# Side-chain substitutions in a minibinder against a putative lactoylglutathione lyase relative

The target was a bacterial putative enzyme related to lactoylglutathione lyase.

Target sequence: MSTPHVQRVSFVLAVHDLPRSTAYWRDVLGWELGFEDSGNWSFMFRDSVGVHLGECKDAIAPADLGDHSYFAYVVMDDLDAYHAEIAAKGAEIIAAPADKPWRMREMPVRTVDGHRIMFAQELG

Starting binder sequence: GVKLSKRQEAIALVLLDSAYFYASEMKVDYDIKPKVSKKGNIVSYDVTMTDVETGEVKKFTIKLPDD

This is the structural model for those sequences.
């Protein structure tokens, strides 16, 4: 009997204004739109990571959940390049990239919907 | 044999996962067919989704980025 292993993960986020959120992920965060069903879903991706944006006008807004909930910790190979890219496009960067005592460089970002995501890079 | 780069393969898998999730949430049947260039490389997937209740069909193409 083999041990079960995780193969892939995608994140599912509820948003109030799907066209606005889709444009933000594409134009500000630089993710790609794979496909969409207008008024229902947009499926964003970057490399091996997927984000499913589901329109849900009744969802509790992330601002009402407090500051603790990052939905993902995304490790990449060149955080400073990504920082430069999204900063130039107007991303809300909660704090500039900074080295942490646990040997990671981290950059917290808040989306137009209020969702928080941590982008990071290993410090060798 | 048809070949994808490691990056293209990862992207294809993520997008196929998205299609499976959508099909489950929206109660649609799906058919996914690769489109192959004349060099033999997969360049996209043609997706047809059929609503199981209404029979309505949606079609879209999942394009793979260049390496």
């Amino acid at each position: 009997m083999s041990t079960p292993h995780v193969q892939r993960v995608s994140f599912v986020l509820a948003v109030h204004d799907l066209p606005r959120s889709t444009a933000y992920w594409r134009d500000v965060l630089g993710w790609e739109l794979g496909f969409e069903d207008s008024g229902n879903w947009s499926f964003m991706f970057r490399d091996s990571v997927g984000v499913h944006l589901g329109e849900c006008k009744d969802a509790i807004a992330p601002a009402d959940l407090g500051d603790h909930s990052y939905f993902a910790y995304v490790v990449m190979d060149d955080l400073d390049a990504y920082h430069a890219e999204i900063a130039a496009k107007g991303a809300e960067i909660i704090a500039a990239p900074a080295d942490k005592p646990w040997r990671m460089r981290e950059m917290p970002v808040r989306t137009v919907d209020g969702h928080r995501i941590m982008f990071a890079q290993e410090l060798g | 044999g048809v070949k994808l780069s490691k990056r293209q393969e990862a992207i294809a898998l993520v997008l196929l996962d998205s299609a499976y999730f959508y099909a489950s949430e929206m109660k649609v049947d799906y058919d996914i067919k690769p489109k192959v260039s004349k060099k033999g490389n997969i360049v996209s997937y043609d997706v047809t989704m059929t609503d199981v209740e209404t029979g309505e069909v949606k079609k879209f193409t999942i394009k793979l980025p260049d390496d």

All structures and changes in binding described here came from prediction, not from measurement.

## The face of the binder's first helix

The first design, S18Y/Y22A, ranked far lower than the starting sequence, which served as the reference until a design outranked it. In the binder's first helix, Ser18 had rested against target Phe35 and Phe43 and formed a hydrogen bond with His52. One turn along, Tyr22 had covered target Phe35, Trp41 and Phe43 and hydrogen-bonded to Asp37. The variant could not be placed reliably on the target. Crowding at position 18 and loss of the ring at position 22 were both plausible causes.

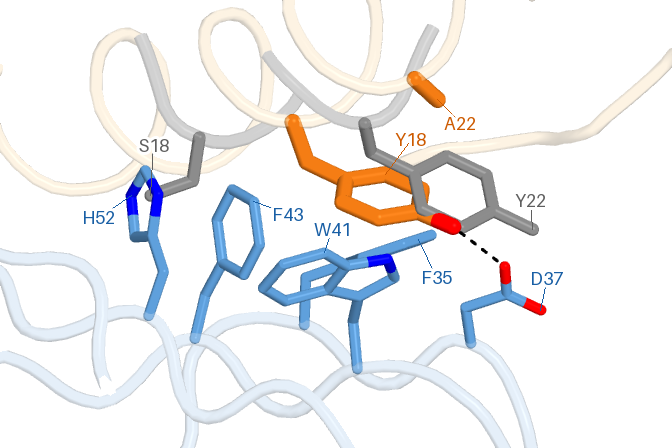
S18Y/Y22A beside target Phe35, Asp37, Trp41, Phe43 and His52, with old side chains in gray, new ones in orange and target residues in blue. Throughout, dashed lines are the polar contacts of just the one model drawn; the text follows the consensus of the predictions, so the two can differ.

S18V on its own was predicted to be severely damaging. The binder's serine had fitted among target Phe35, Phe43 and His52, whereas the valine variant had no dependable binding mode. Valine lacks a hydroxyl and branches right beside the backbone, so it may have been too wide or too nonpolar for this spot.

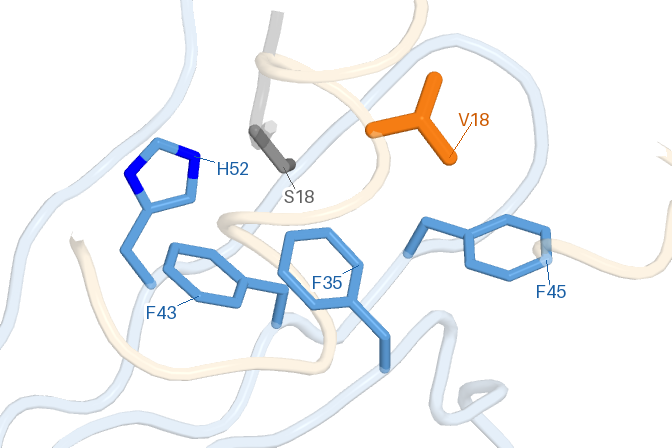
S18V overlaid on the reference pose, near target Phe35, Phe43, Phe45 and His52.

The V14S/F21T design was expected to be a much weaker binder. In the reference, binder Val14 touched target Ser48, and Phe21 lay among target Val12, Trp41, Phe43 and His52. Both replacements were smaller and more polar, and the position of the binder became uncertain. Lost hydrophobic surface was a likely cause, though the cost could not be divided between the substitutions.

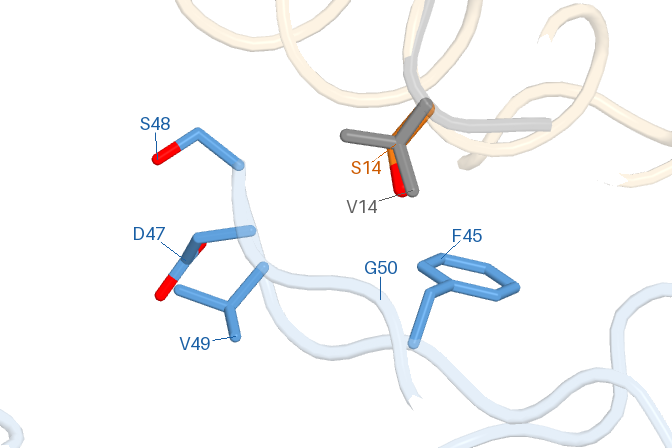
V14S superimposed on the reference pose, with target Phe45, Asp47, Ser48, Val49 and Gly50.

R7M ranked far below the reference. Binder Arg7, near the start of the helix, had formed a salt bridge with Asp47 in a target loop. Methionine kept a long, flexible side chain but carried no charge, and no convincing complex emerged. Because nothing else had changed, the result suggested that this charge pair helped to anchor the helix.

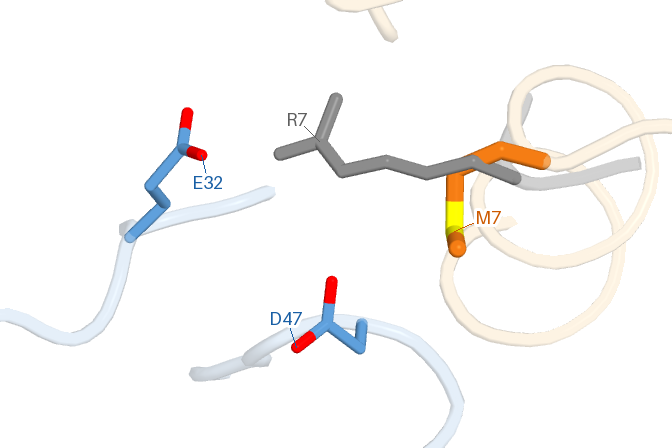
R7M placed on the reference pose, alongside target Glu32 and Asp47.

Combining A10H/D17V was predicted to do heavy damage. Binder Ala10 had sat against target Ser48, while binder Asp17 had lain along target Arg8 and formed a salt bridge with it. The variant's contacts could not be assigned with confidence. Valine could not have kept the salt bridge, and histidine may have been too large to sit beside the target loop.

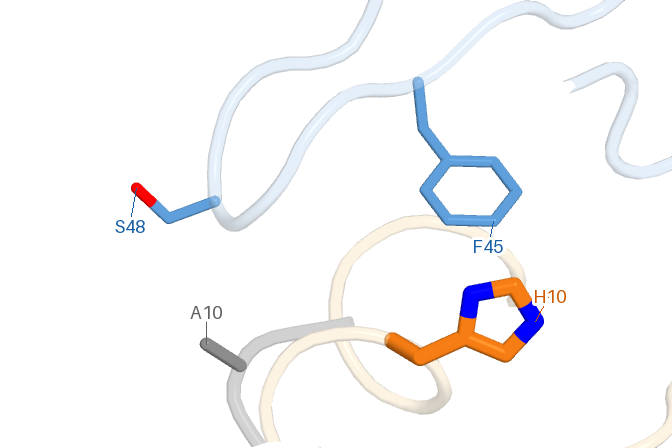
A10H overlaid on the reference pose, next to target Phe45 and Ser48.

With S18D/F21E, the binder ranked much lower. Its Ser18 and Phe21 had both contacted target Phe43 and His52, within a largely aromatic patch. The substitutions brought carboxylates to these positions, and no reliable arrangement was found. Charged groups pay a high price for leaving water, which probably compounded the loss of the phenyl ring.

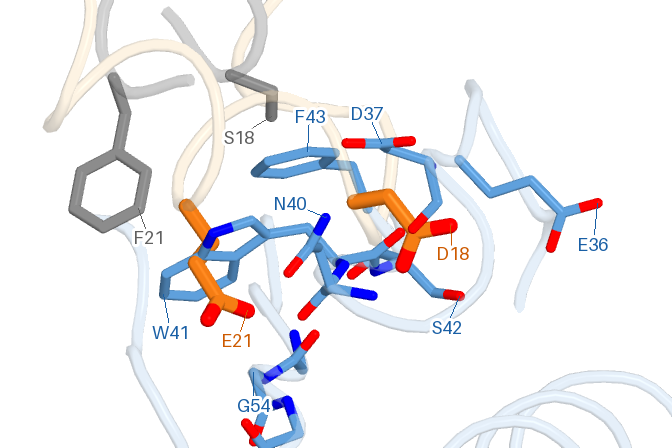
S18D/F21E superimposed on the reference pose, with target residues including Asp37, Asn40, Trp41 and Phe43.

A10G/L13N ranked higher and became the reference. Where binder Ala10 had leaned on target Ser48, Gly10 only grazed Asp47 and Ser48, and binder Asn13 took over the leucine's contact with target Arg8. Elsewhere, binder Val14 now reached target Val49, and binder Met26 reached target Asn40. Glycine usually destabilizes a helix, but removing a methyl group may have let this one settle differently. A polar amide may also have suited the arginine better than leucine did. Neither substitution was tried alone, so the credit belonged to the pair.

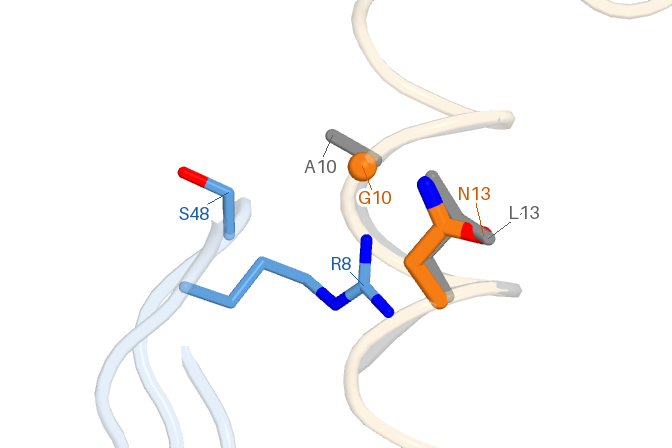
A10G/L13N with target Arg8 and Ser48.

Made on that background, L15E/D17Q was expected to bind far more weakly. Binder Leu15 had rested on target Gly34 and Phe45, and binder Asp17 had paired with target Arg8. The design put a charge on a hydrophobic contact and took one away from a salt bridge. Either change could have accounted for the lack of a well-defined complex.

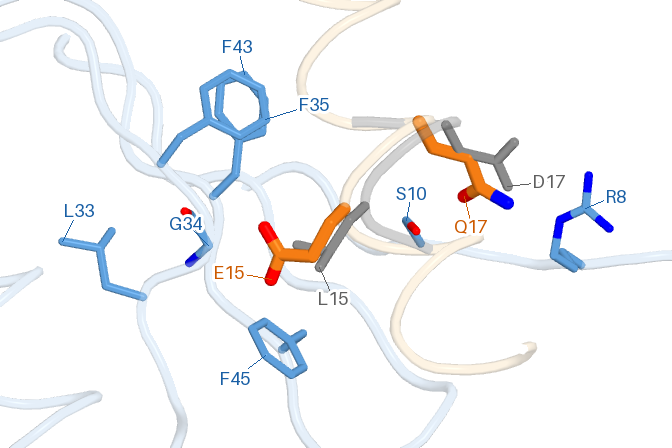
L15E/D17Q placed on the reference pose, with target residues including Arg8, Gly34, Phe35 and Phe45.

The substitutions I11R/S18L were predicted to be highly damaging. Binder Ile11 had contacted target Phe45 and Asp47. An arginine might in principle have paired with that aspartate, but there was no trustworthy complex in which to check. Leucine, like tyrosine and valine before it, added bulk where binder Ser18 had met target Phe35 and Phe43, again consistent with limited room.

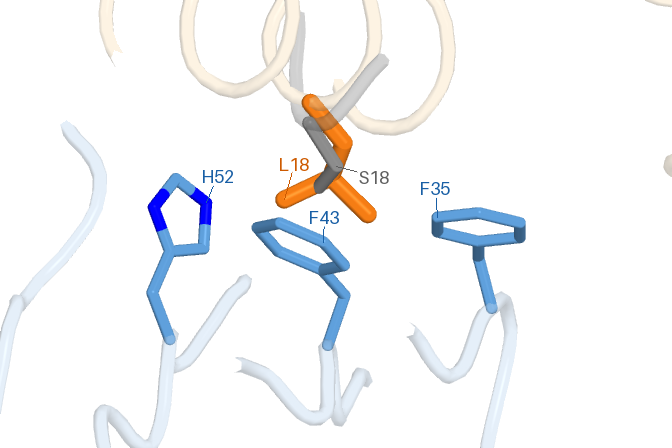
S18L beside target Phe35, Phe43 and His52.

## The binder's sheet and the adjoining helix

A19V/I62L was predicted to be advantageous, and both substitutions were carried forward. Binder Ala19 in the helix and Ile62 in the third strand had each touched target Phe35, as did their replacements. The larger valine and the differently branched leucine may together have fitted the ring more closely. The gain came even though binder Ser18 lost its hydrogen bond to target His52 and binder Pro65 lost contact with target Glu32, so neither interaction appeared essential.

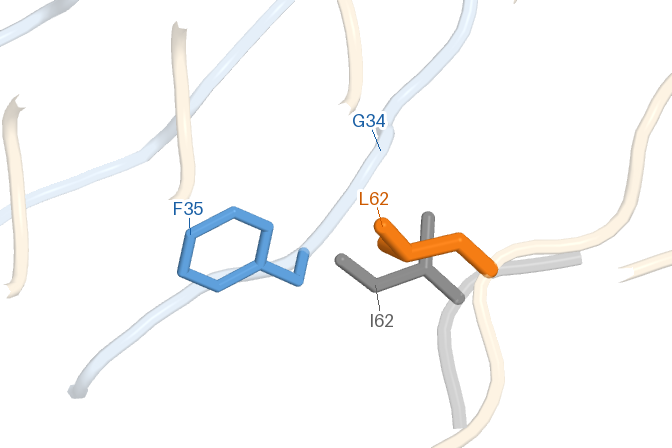
I62L next to target Gly34 and Phe35.

Adding L64I gave a design that ranked higher still and took over as the reference. Neither leucine nor isoleucine at this position in the binder's third strand made a lasting contact with the target. Elsewhere, binder Met49 gained contact with target Phe35, while binder Asp17 no longer lay against target Arg8 but kept the salt bridge. The contacts did not clearly explain the gain. Because β-branched residues favor strands, an indirect effect through the binder's sheet was one possibility.

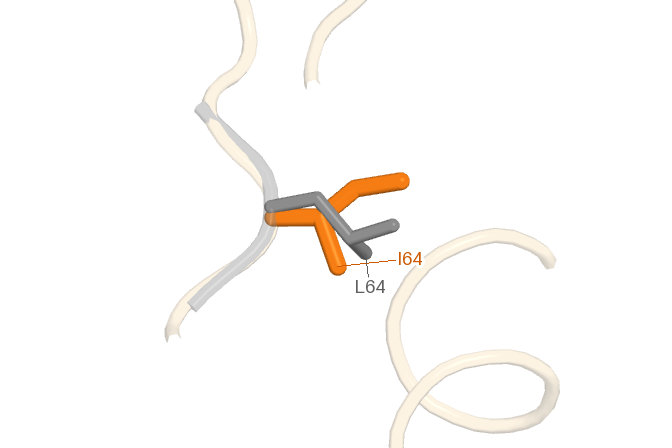
L64I, with no target residue near enough to be drawn.

The I11V/L62H design ranked far lower. Binder Val11 retained the contacts with target Phe45 and Asp47. His62 left target Phe35, which the leucine had touched, to lie against Gly34 and Phe45 and hydrogen-bond to Glu32 and the backbone of Leu33. Binder Val14 gained contact with target Phe45, Asp17 again lay along target Arg8, and Ser18 recovered its bond to target His52. However, binder Met26 came away from target Asn40 and Trp41, and binder Met49 from target Phe35. The added hydrogen bonds apparently did not make up for poorer coverage of those aromatic rings.

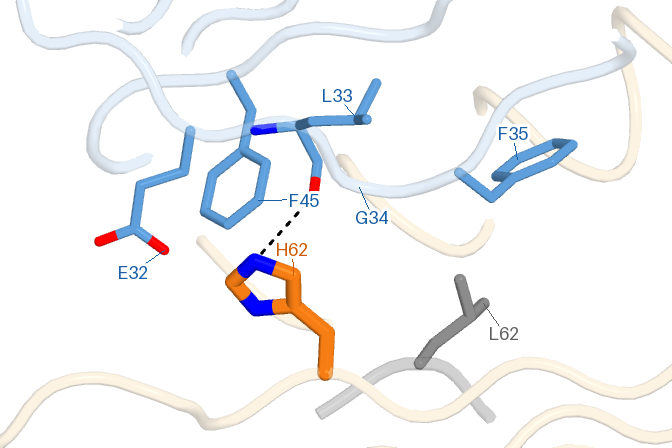
L62H among target Glu32, Leu33, Gly34, Phe35 and Phe45.

V14T/S18D was expected to be a weaker binder than the reference. Binder Thr14 stayed against target Ser48 and hydrogen-bonded to its backbone, but lacked the valine's contact with Val49. Binder Asp18 kept the serine's contacts with target Phe35 and Phe43 and bonded to His52, while binder Glu25 lost touch with target Trp41. Aspartate could therefore be accommodated at position 18, but burying polar groups probably cost more than the new bonds returned.

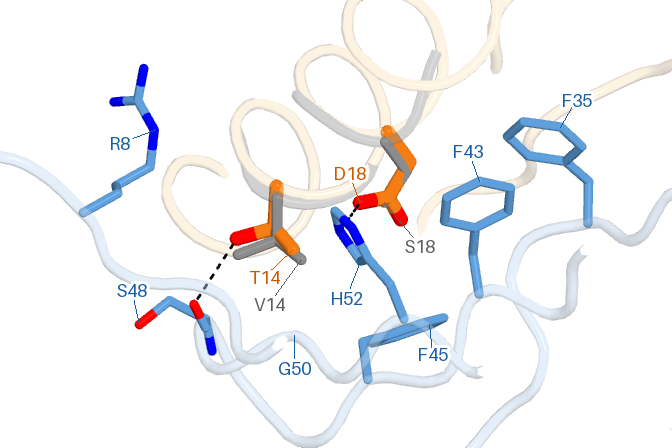
V14T/S18D with target residues including Phe35, Phe43, Ser48 and His52.

K35V was predicted to be tolerated, ranking about level with the reference, and was not kept. Neither the binder's Lys35, in its first strand, nor the valine that replaced it engaged the target consistently, which fitted the neutral result.

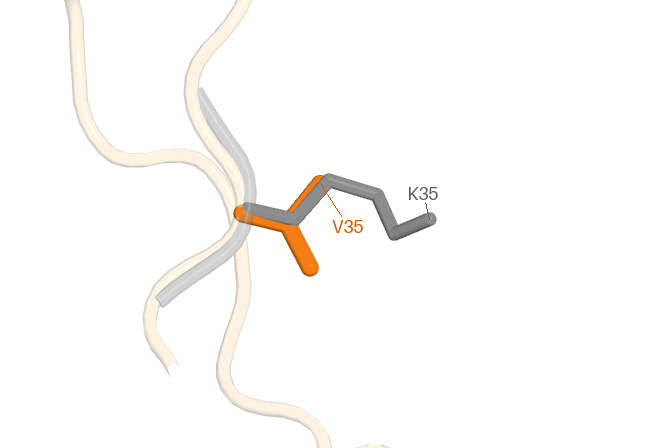
K35V in the binder, with no target residue close enough to show.

## The aromatic patch around target Trp41

For V19S/F21Y, the prediction was a much weaker binder. Binder Val19 had contacted target Phe35, and Phe21 had nestled among target Val12, Trp41, Phe43 and His52. The variant could not be positioned with any certainty. Each substitution brought a hydroxyl into largely nonpolar surroundings, so serine may have given up useful hydrophobic contact, tyrosine may have lacked room, or both.

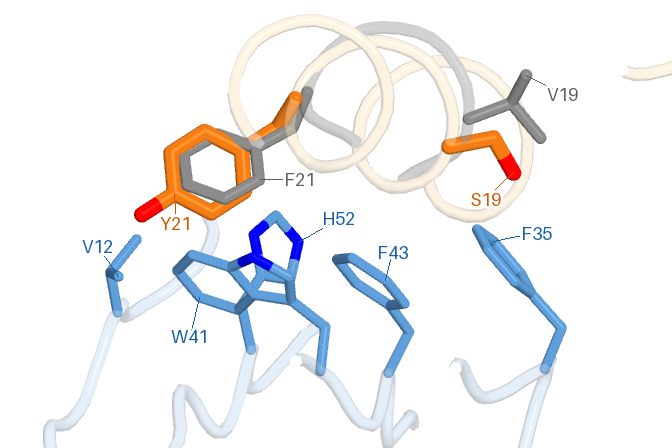
V19S/F21Y overlaid on the reference pose, with target Val12, Phe35, Trp41, Phe43 and His52.

Y22M/F60S fell far below the reference in the ranking. Binder Met22 still touched target Phe35, Asp37 and Phe43, but lost the tyrosine's contact with Trp41 and its hydrogen bond to Asp37. In the binder's third strand, Ser60 stayed beside target Phe35, as the phenylalanine had, and bonded to the backbone of Gly34. Binder Ser18 regained its bond to target His52, yet Val14 parted from target Val49, and Met26 from target Asn40 and Trp41. Small polar contacts seemed a poor exchange for the binder's aromatic rings.

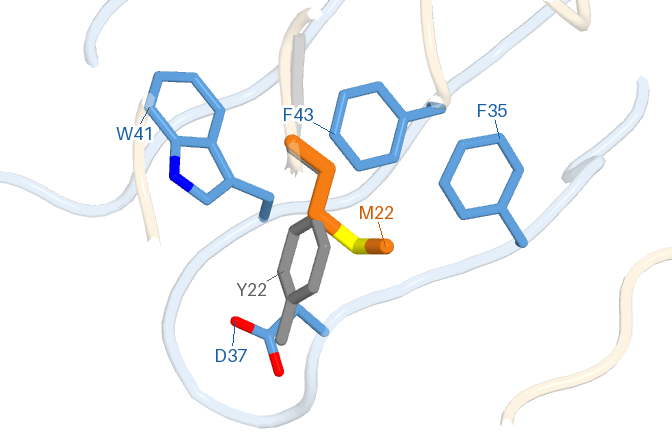
Y22M beside target Phe35, Asp37, Trp41 and Phe43.

E25Y was predicted to be damaging. Binder Glu25, late in the helix, had lain against target Trp41, and the tyrosine did the same, while neighboring Met26 lost its contact with target Asn40. The ring may have nudged the methionine aside without finding a new partner of its own.

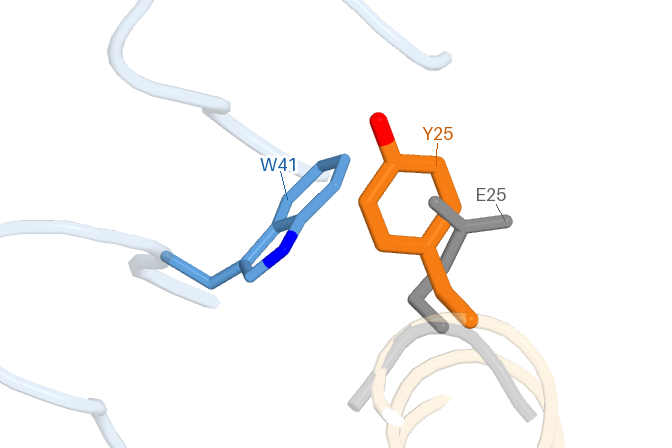
E25Y next to target Trp41.

## The whole interface

The best design carried A10G/L13N/A19V/I62L/L64I. It ranked far higher than the starting binder, and its interface was predicted with confidence.

Final binder sequence: GVKLSKRQEGIANVLLDSVYFYASEMKVDYDIKPKVSKKGNIVSYDVTMTDVETGEVKKFTLKIPDD

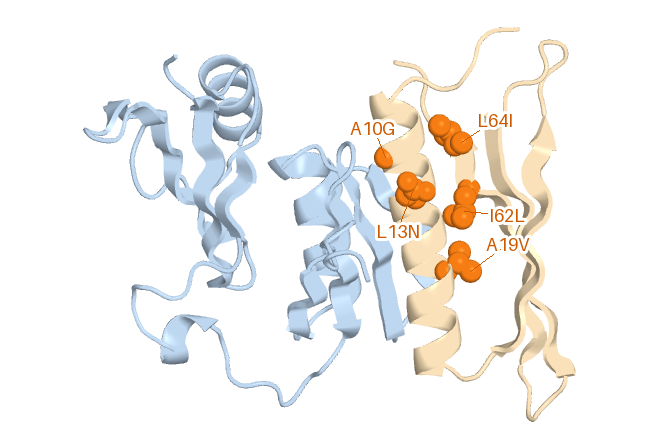
The final complex, with the target in pale blue, the binder in pale orange and the side chains that differ from the start as orange spheres.

The predictions favored a binder that covered the target's aromatic strand surface with well-fitted hydrophobic side chains. Binder Phe21 and Tyr22 supplied rings against target Trp41 and Phe43, with Glu25 and Met26 flanking the tryptophan. Binder Val19, Met49, Phe60 and Leu62 gathered around target Phe35. Aliphatic Ile11, Val14 and Leu15 on the binder covered the target from Phe45 to Val49.

Around this core, the favored designs kept complementary charges: binder Arg7 with target Asp47, binder Asp17 with target Arg8, and binder Lys58 with target Asp37. Of these, only Arg7 was tested alone, and Lys58 was never varied. The predictions also preferred a small serine at binder position 18, Gly10 together with Asn13, and isoleucine at position 64, outside the contact surface.

They argued against bulk or charge at position 18, against neutralizing the salt bridges, and against designs that removed aromatic rings or put polar groups into the hydrophobic contacts, even when these gained hydrogen bonds.